# Editing a minibinder against autophagy-related protein 8h

The target is autophagy-related protein 8h from Cacopsylla melanoneura.

Target sequence: MDPARFIFTYRCQHKLKDRLRTHADLTAMYPDCALVVLERFPNATNLLPVLDQPNIVVHKKWSVGHFCYKVQRDMGYEPIFLREMYFWTHDKLRIPPRYSCSMEEFEKVYASEDGIIYLKYSDVPSPPPEGE

Starting binder sequence: SKEEKAKALLDFWSKEYEKIKKKMDEIVDKAPSFVDDGARIYPDVNDNAPLQALYDKVWALKEDYLEKLEKILS

Predicted complex (target, then binder):
Amino acid sequence: MDPARFIFTYRCQHKLKDRLRTHADLTAMYPDCALVVLERFPNATNLLPVLDQPNIVVHKKWSVGHFCYKVQRDMGYEPIFLREMYFWTHDKLRIPPRYSCSMEEFEKVYASEDGIIYLKYSDVPSPPPEGE
Amino acid sequence: SKEEKAKALLDFWSKEYEKIKKKMDEIVDKAPSFVDDGARIYPDVNDNAPLQALYDKVWALKEDYLEKLEKILS
């Protein structure tokens, strides 16, 4: 178990061959897009919705910041002034708000062995302890 | 009182934030998402520069609010 990385339920529930197949199928249908798995932290408050679709396909020309904002909007998690969602990479780095990096460039760094980008989201600014 | 000043500050910034949010929502609504094959799809790219500029305004507004609130409570 790598203590520098978050654990993702999706990887526990789907074997590598199945994840490779999902990635291949979705990128064949949407060739200009990246595939993201976005999972909620278990220590997030009960005000933070659970995503209806944890698998997300997003055009590579989006900035990471715009993607994060759009996801927040689509979840119905409206900021009531100063509330914000926090997003983290699989290696526990906070994605800065307004991050202008394109999803294409982000994918080159953060796509895992299956081609999928794994992110966490929460309404709590600190990441949970290791293994959560 | 400090509570009255803090409430007035919050009311002011809430109104300013809603103006910016409305503009951001107008841009974001031009590129709707949909569900296909168990995934949520964001297929089109928006013009990133106008949305980025509005994002910058929100963060400036937030920083100004926090600075003024700290002065009220100190």

All structures and binding outcomes here are computed predictions, not measurements.

## The binder's strands and the loop into helix 2

Problem: In trial 1, is the binder with S14K and R40K an upgrade or a downgrade on the start?

Solution: Neither; it is a predicted sideways move, so the start remains the incumbent. On strand 2, binder residue 40 trades a salt bridge with target D52 for one with D74, keeping its backbone hydrogen bonds to N55 and V57. On helix 1, binder residue 14 only grazes target F81 either way.

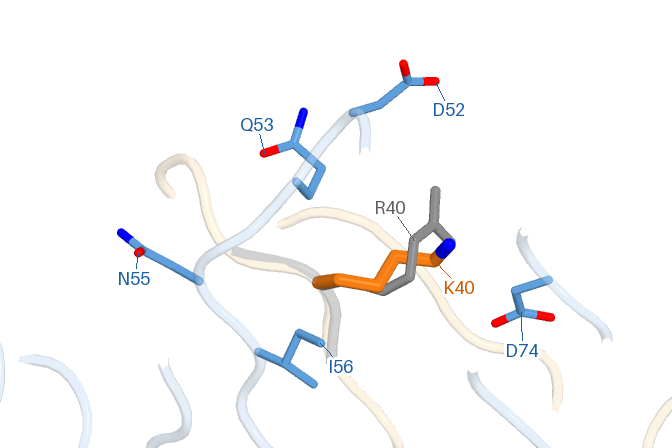
R40K near target D52, Q53 and D74, with the old side chain gray, the new one orange and target residues blue. Throughout, dashed lines are the polar contacts of just the one model drawn; a bond that most other predictions lack is treated as absent in the text.

Problem: Imagine that trial 2 differs from the incumbent only by N46P. How does its affinity compare?

Solution: Predicted affinity is far higher, and N46P is carried forward. The loop asparagine has no lasting target contact, whereas proline rests against target W62. Proline rings suit aromatic surfaces, and this one may also stiffen the loop.

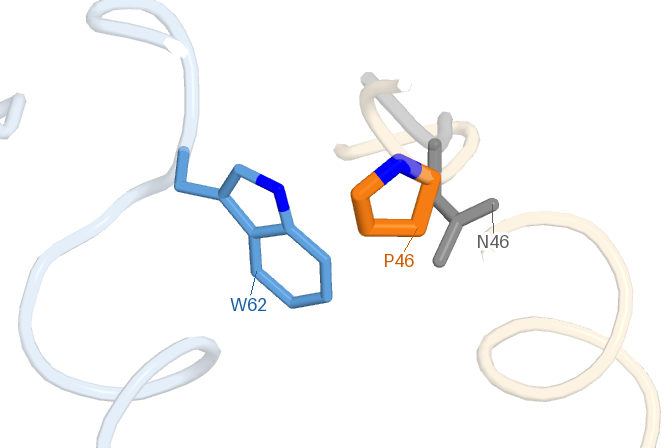
N46P beside target W62.

Problem: Can you say whether the binder attaches better after F34M and R40E in trial 3?

Solution: No, it is predicted to attach about as before. On strand 1, methionine meets target Y30 more fully than phenylalanine does. Binder E40 gives up the bridge to target D52 and sits near the like-charged D74, but its backbone pairing survives. Neither edit is kept.

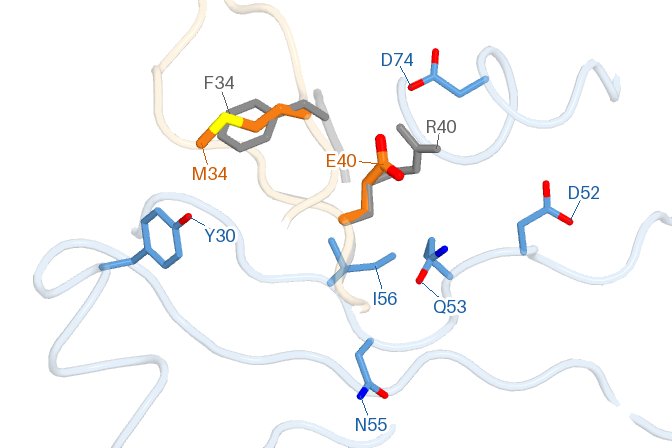
F34M and R40E with target Y30, D52 and D74.

Problem: So if I introduce N48E in trial 4, does binding go down?

Solution: Yes, predicted binding drops. This helix 2 residue still bonds to target H66, but its hydrogen bond to the target backbone moves from K61 to S63, and binder Y42 loses touch with target W62. The shorter, neutral asparagine may fit this spot better.

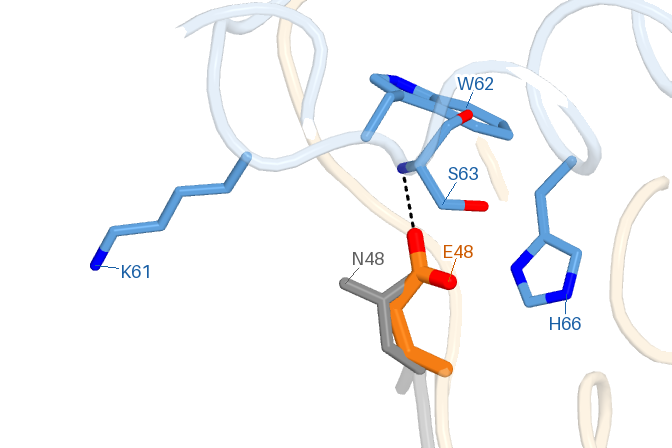
N48E among target K61, W62, S63 and H66.

Problem: In trial 5, does V45F tighten or loosen the modelled complex?

Solution: Neither; modelled binding is about unchanged, and valine stays. The larger loop residue keeps target H59 and K61 and also reaches W62, with no evident benefit.

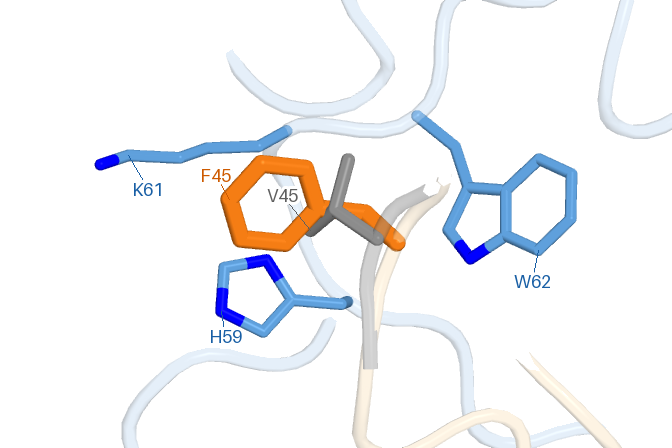
V45F with target H59, K61 and W62.

## The two helices and strand 2

Problem: Does M24R, in trial 6, leave binding better or worse than the incumbent's?

Solution: Worse, by prediction. Methionine on helix 1 lies against target Y69, and arginine keeps that contact while adding a hydrogen bond. The bond may not repay the cost of placing a charge where a nonpolar side chain sits.

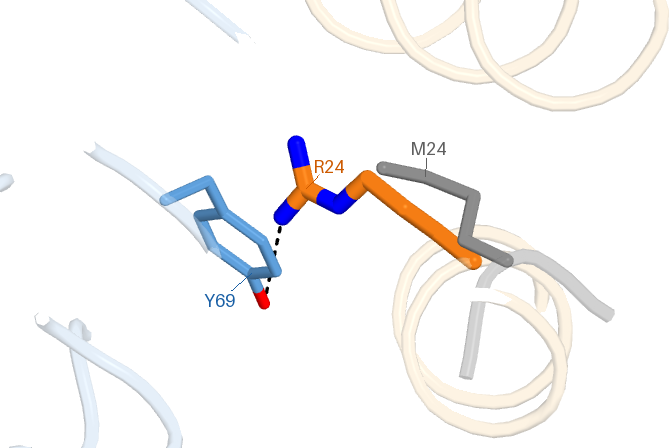
M24R beside target Y69.

Problem: Is trial 7, combining Y42R and P43Y, an upgrade or a downgrade?

Solution: A large predicted downgrade, and the binder can no longer be placed reliably on the target. In the incumbent, binder Y42 on strand 2 nestles among target I56, V58, W62, F67 and K70 and hydrogen-bonds to D74, while binder P43 only skims target C33 and H59. Losing the tyrosine is a plausible cause, but the edits are not tested apart.

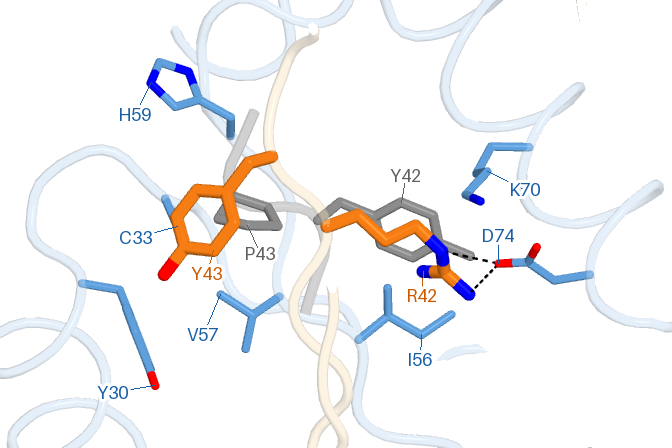
Y42R and P43Y with target C33, I56, H59, K70 and D74.

Problem: Suppose trial 8 changes the incumbent only by Y55F. How does affinity compare?

Solution: Predicted affinity is higher, and Y55F joins the incumbent. Without its hydroxyl, this helix 2 ring loses a hydrogen bond to the backbone of target P97, but stays against H66, Y69 and R98 and also meets G65. Binder Q52 gains a bond to the backbone of target R98. The site may prefer a nonpolar tip.

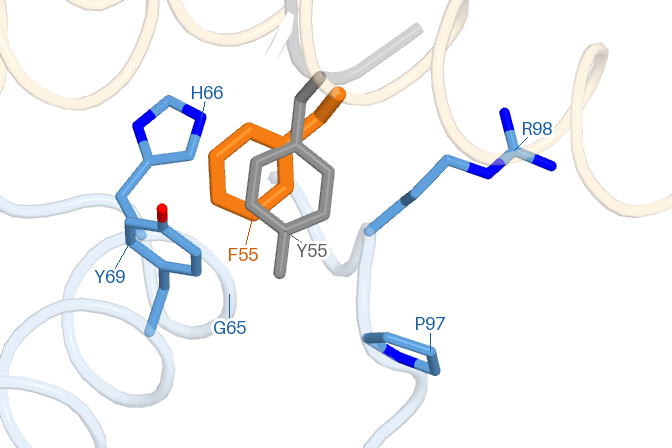
Y55F among target G65, H66, Y69, P97 and R98.

Problem: After Y17S and F55L in trial 9, does the binder attach better?

Solution: No, predicted attachment is much as before, and neither edit is kept. Serine on helix 1 abandons the tyrosine's contacts with target P79, I80 and F81, and leucine only brushes the phenylalanine's site. New backbone bonds from binder V28 and A31 to target K70 may compensate.

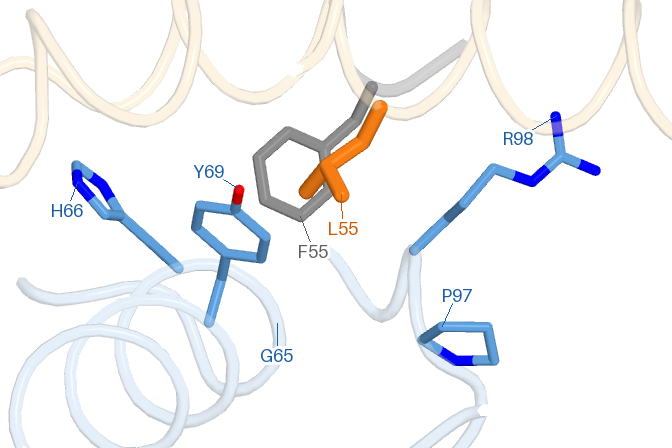
F55L with target G65, H66, Y69, P97 and R98.

Problem: If I introduce I41R in trial 10, does binding fall?

Solution: No, it holds steady in the model, and isoleucine stays. On strand 2, arginine retains target V57 but loses Y30, as does binder D36. Those contacts with target Y30 appear dispensable.

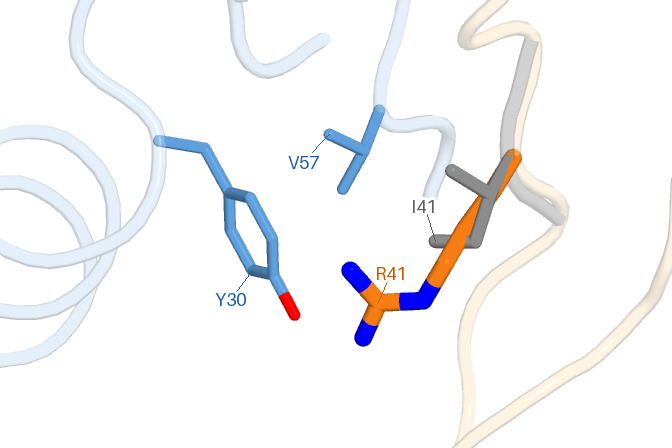
I41R with target Y30 and V57.

## Along the target helix from H66 to R73

Problem: Does A31W tighten or loosen the modelled complex in trial 11?

Solution: It loosens the modelled complex greatly. The loop alanine touches target W62; tryptophan adds H66 and a backbone bond to K70. However, binder L10, Y42 and Q52 lose contacts with target F81, D74 and R98 respectively, suggesting that the bulk disturbs the wider fit.

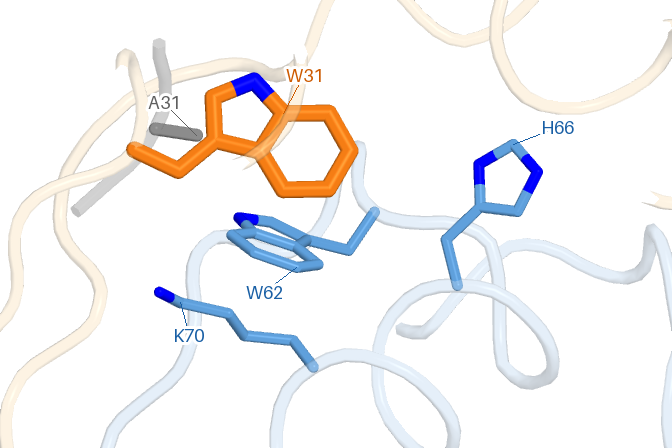
A31W with target W62, H66 and K70.

Problem: Tell me whether Q52L, in trial 12, makes binding better or worse.

Solution: Neither; predicted binding looks about equal, so the incumbent stands. Glutamine on helix 2 hydrogen-bonds to target H66 and the R98 backbone, while leucine leans on S63 and S100. Packing may make up for the lost bonds.

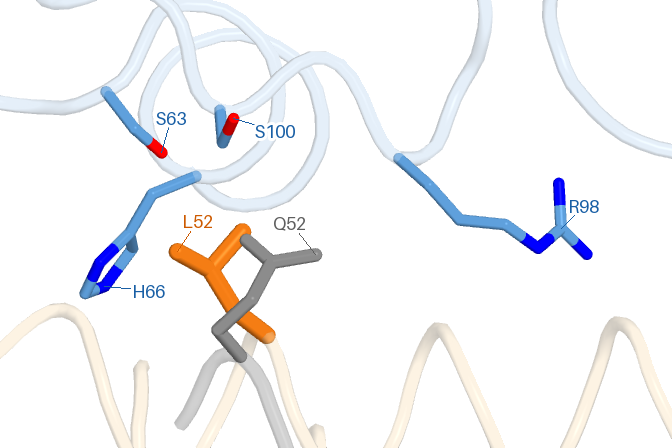
Q52L with target S63, H66, R98 and S100.

Problem: Is the D25Q variant of trial 13 an upgrade or a downgrade?

Solution: Neither; the prediction is a sideways move, and aspartate stays. This helix 1 position loses its salt bridge to target R73 and its hydrogen bond to Y69, but a like-charge encounter with E78 becomes a hydrogen bond. These changes may cancel.

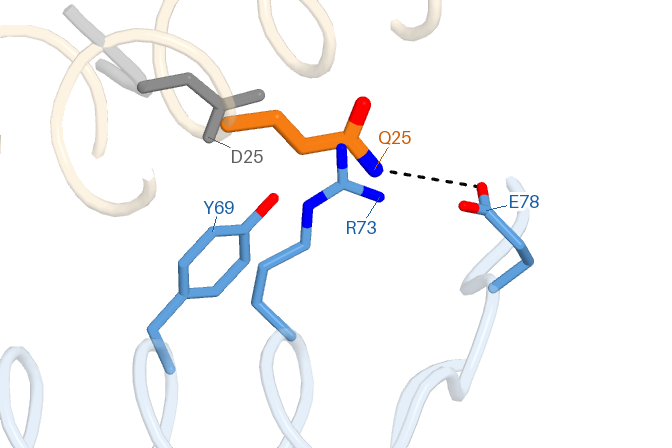
D25Q with target Y69, R73 and E78.

Problem: Picture the incumbent with V28W alone, as in trial 14. How does its affinity compare?

Solution: Expected affinity is lower. Both side chains touch target Y69 and K70, but further along helix 1, binder Y17 loses target F81, and binder K21 loses packing with target E78 and P79. The large ring may shift the helix.

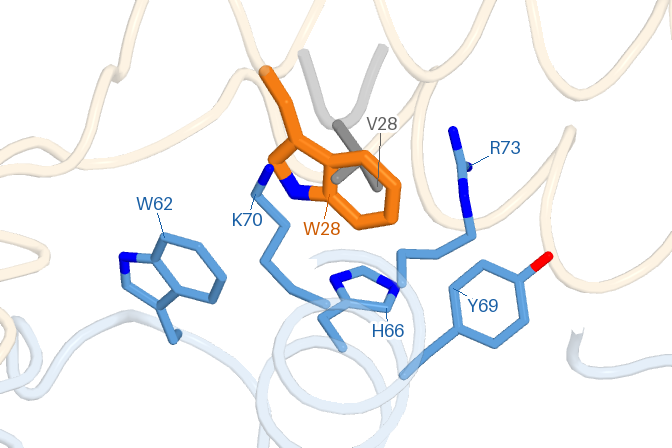
V28W with target W62, H66, Y69, K70 and R73.

## From target F81 and R98 across to the paired strands

Problem: Could you say whether W13H and W59E, in trial 15, make the binder attach better?

Solution: Yes, it is predicted to attach better, and both edits are carried forward. On helix 2, binder W59 lies against target P97 and R98; glutamate keeps the R98 contact and adds a salt bridge to it. On helix 1, histidine touches target F81 as tryptophan does. Charge pairing is a plausible contributor, but neither edit is isolated.

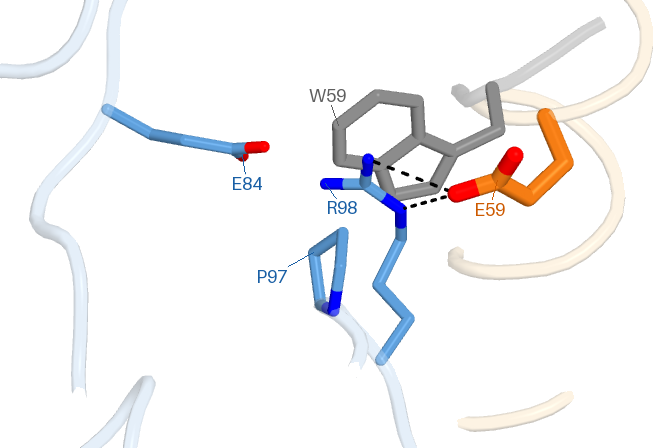
W59E with target E84, P97 and R98.

Problem: So if I put V28W into this new incumbent in trial 16, does binding go down?

Solution: Yes, predicted binding drops sharply. Tryptophan reaches target W62 and H66 but loses R73, while binder A31 loses both its contact with target W62 and its backbone bond to K70. The ring seems to crowd out its small neighbour.

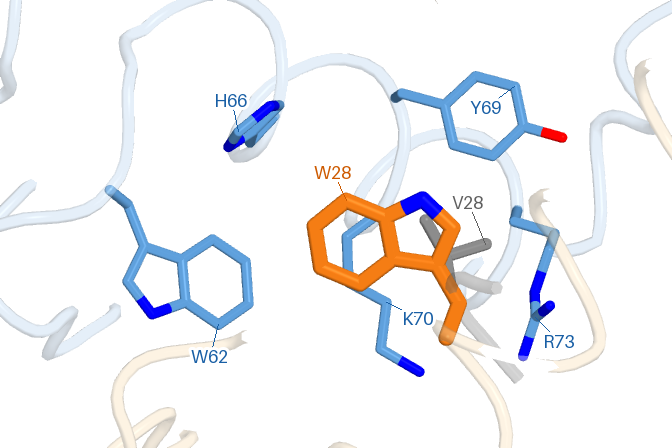
V28W among target W62, H66, Y69, K70 and R73.

Problem: In trial 17, does H13L tighten or loosen the modelled complex?

Solution: Neither; modelled binding is much the same, and histidine remains. Leucine also rests on target F81, so that contact does not appear to need an aromatic partner.

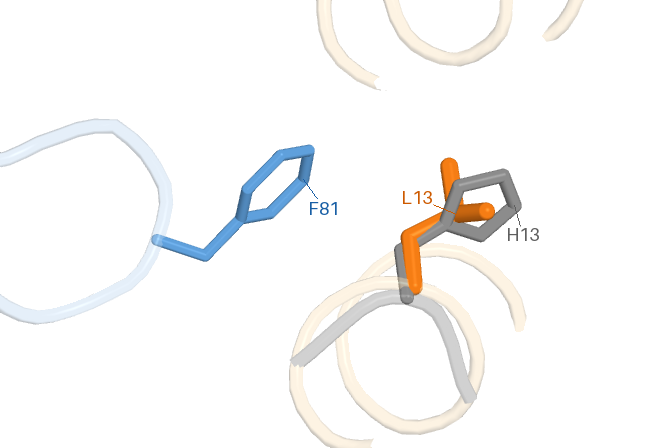
H13L beside target F81.

Problem: Does F55L alone, in trial 18, leave binding better or worse?

Solution: Neither; computed binding is about equal, and phenylalanine stays. Leucine keeps target R98 but lets go of G65, H66 and Y69, while the salt bridge to R98 passes from binder E59 to binder D56. The contacts do not clearly explain why the lost packing costs so little.

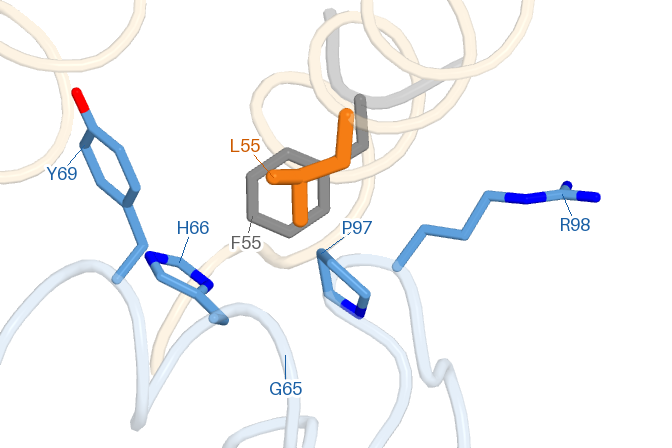
F55L among target G65, H66, Y69, P97 and R98.

Problem: Is R40L, in trial 19, an upgrade or a downgrade?

Solution: Neither; it is a predicted sideways step and is not kept. Leucine forfeits the bridge to target D52, adds contact with I56 and preserves the backbone bonds to N55 and V57. As with lysine and glutamate here, strand pairing seems to matter more than charge.

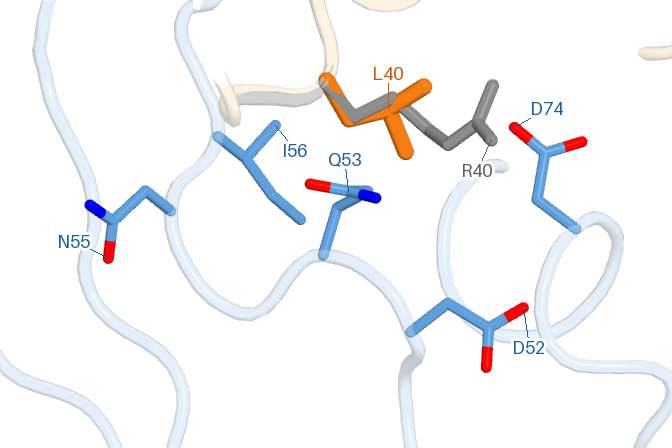
R40L with target D52, Q53, N55 and I56.

## The whole interface

The best design carries W13H, N46P, Y55F and W59E. It is predicted to bind far better than the start, with a confidently modelled interface.

Final binder sequence: SKEEKAKALLDFHSKEYEKIKKKMDEIVDKAPSFVDDGARIYPDVPDNAPLQALFDKVEALKEDYLEKLEKILS

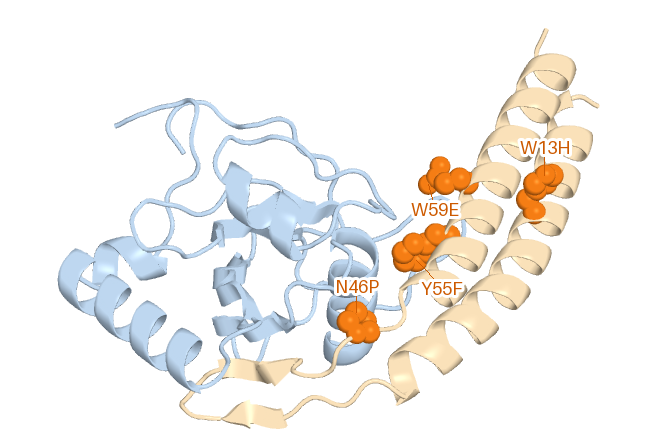
The final complex, with the target pale blue, the binder pale orange and side chains that differ from the start as orange spheres.

The predictions favor a binder strand whose residues 40 and 42 pair with the backbone of target N55, V57 and H59. Binder Y42 is the likely anchor, whereas the side chains at 40 and 41 can vary. In the following loop, proline at 46 against target W62 gives the largest predicted gain.

On binder helix 2, the predictions favor asparagine over glutamate at 48, and a nonpolar residue at 55, either phenylalanine or leucine. They also favor glutamate at 59, facing target R98, together with histidine or leucine at binder position 13, facing target F81.

Near target W62, Y69 and K70, they favor binder methionine at 24 and small side chains at 28 and 31. They argue against arginine at 24, tryptophan at 28 or 31, and Y42R combined with P43Y. Extra local contact can come with weaker predicted binding when contacts elsewhere are lost.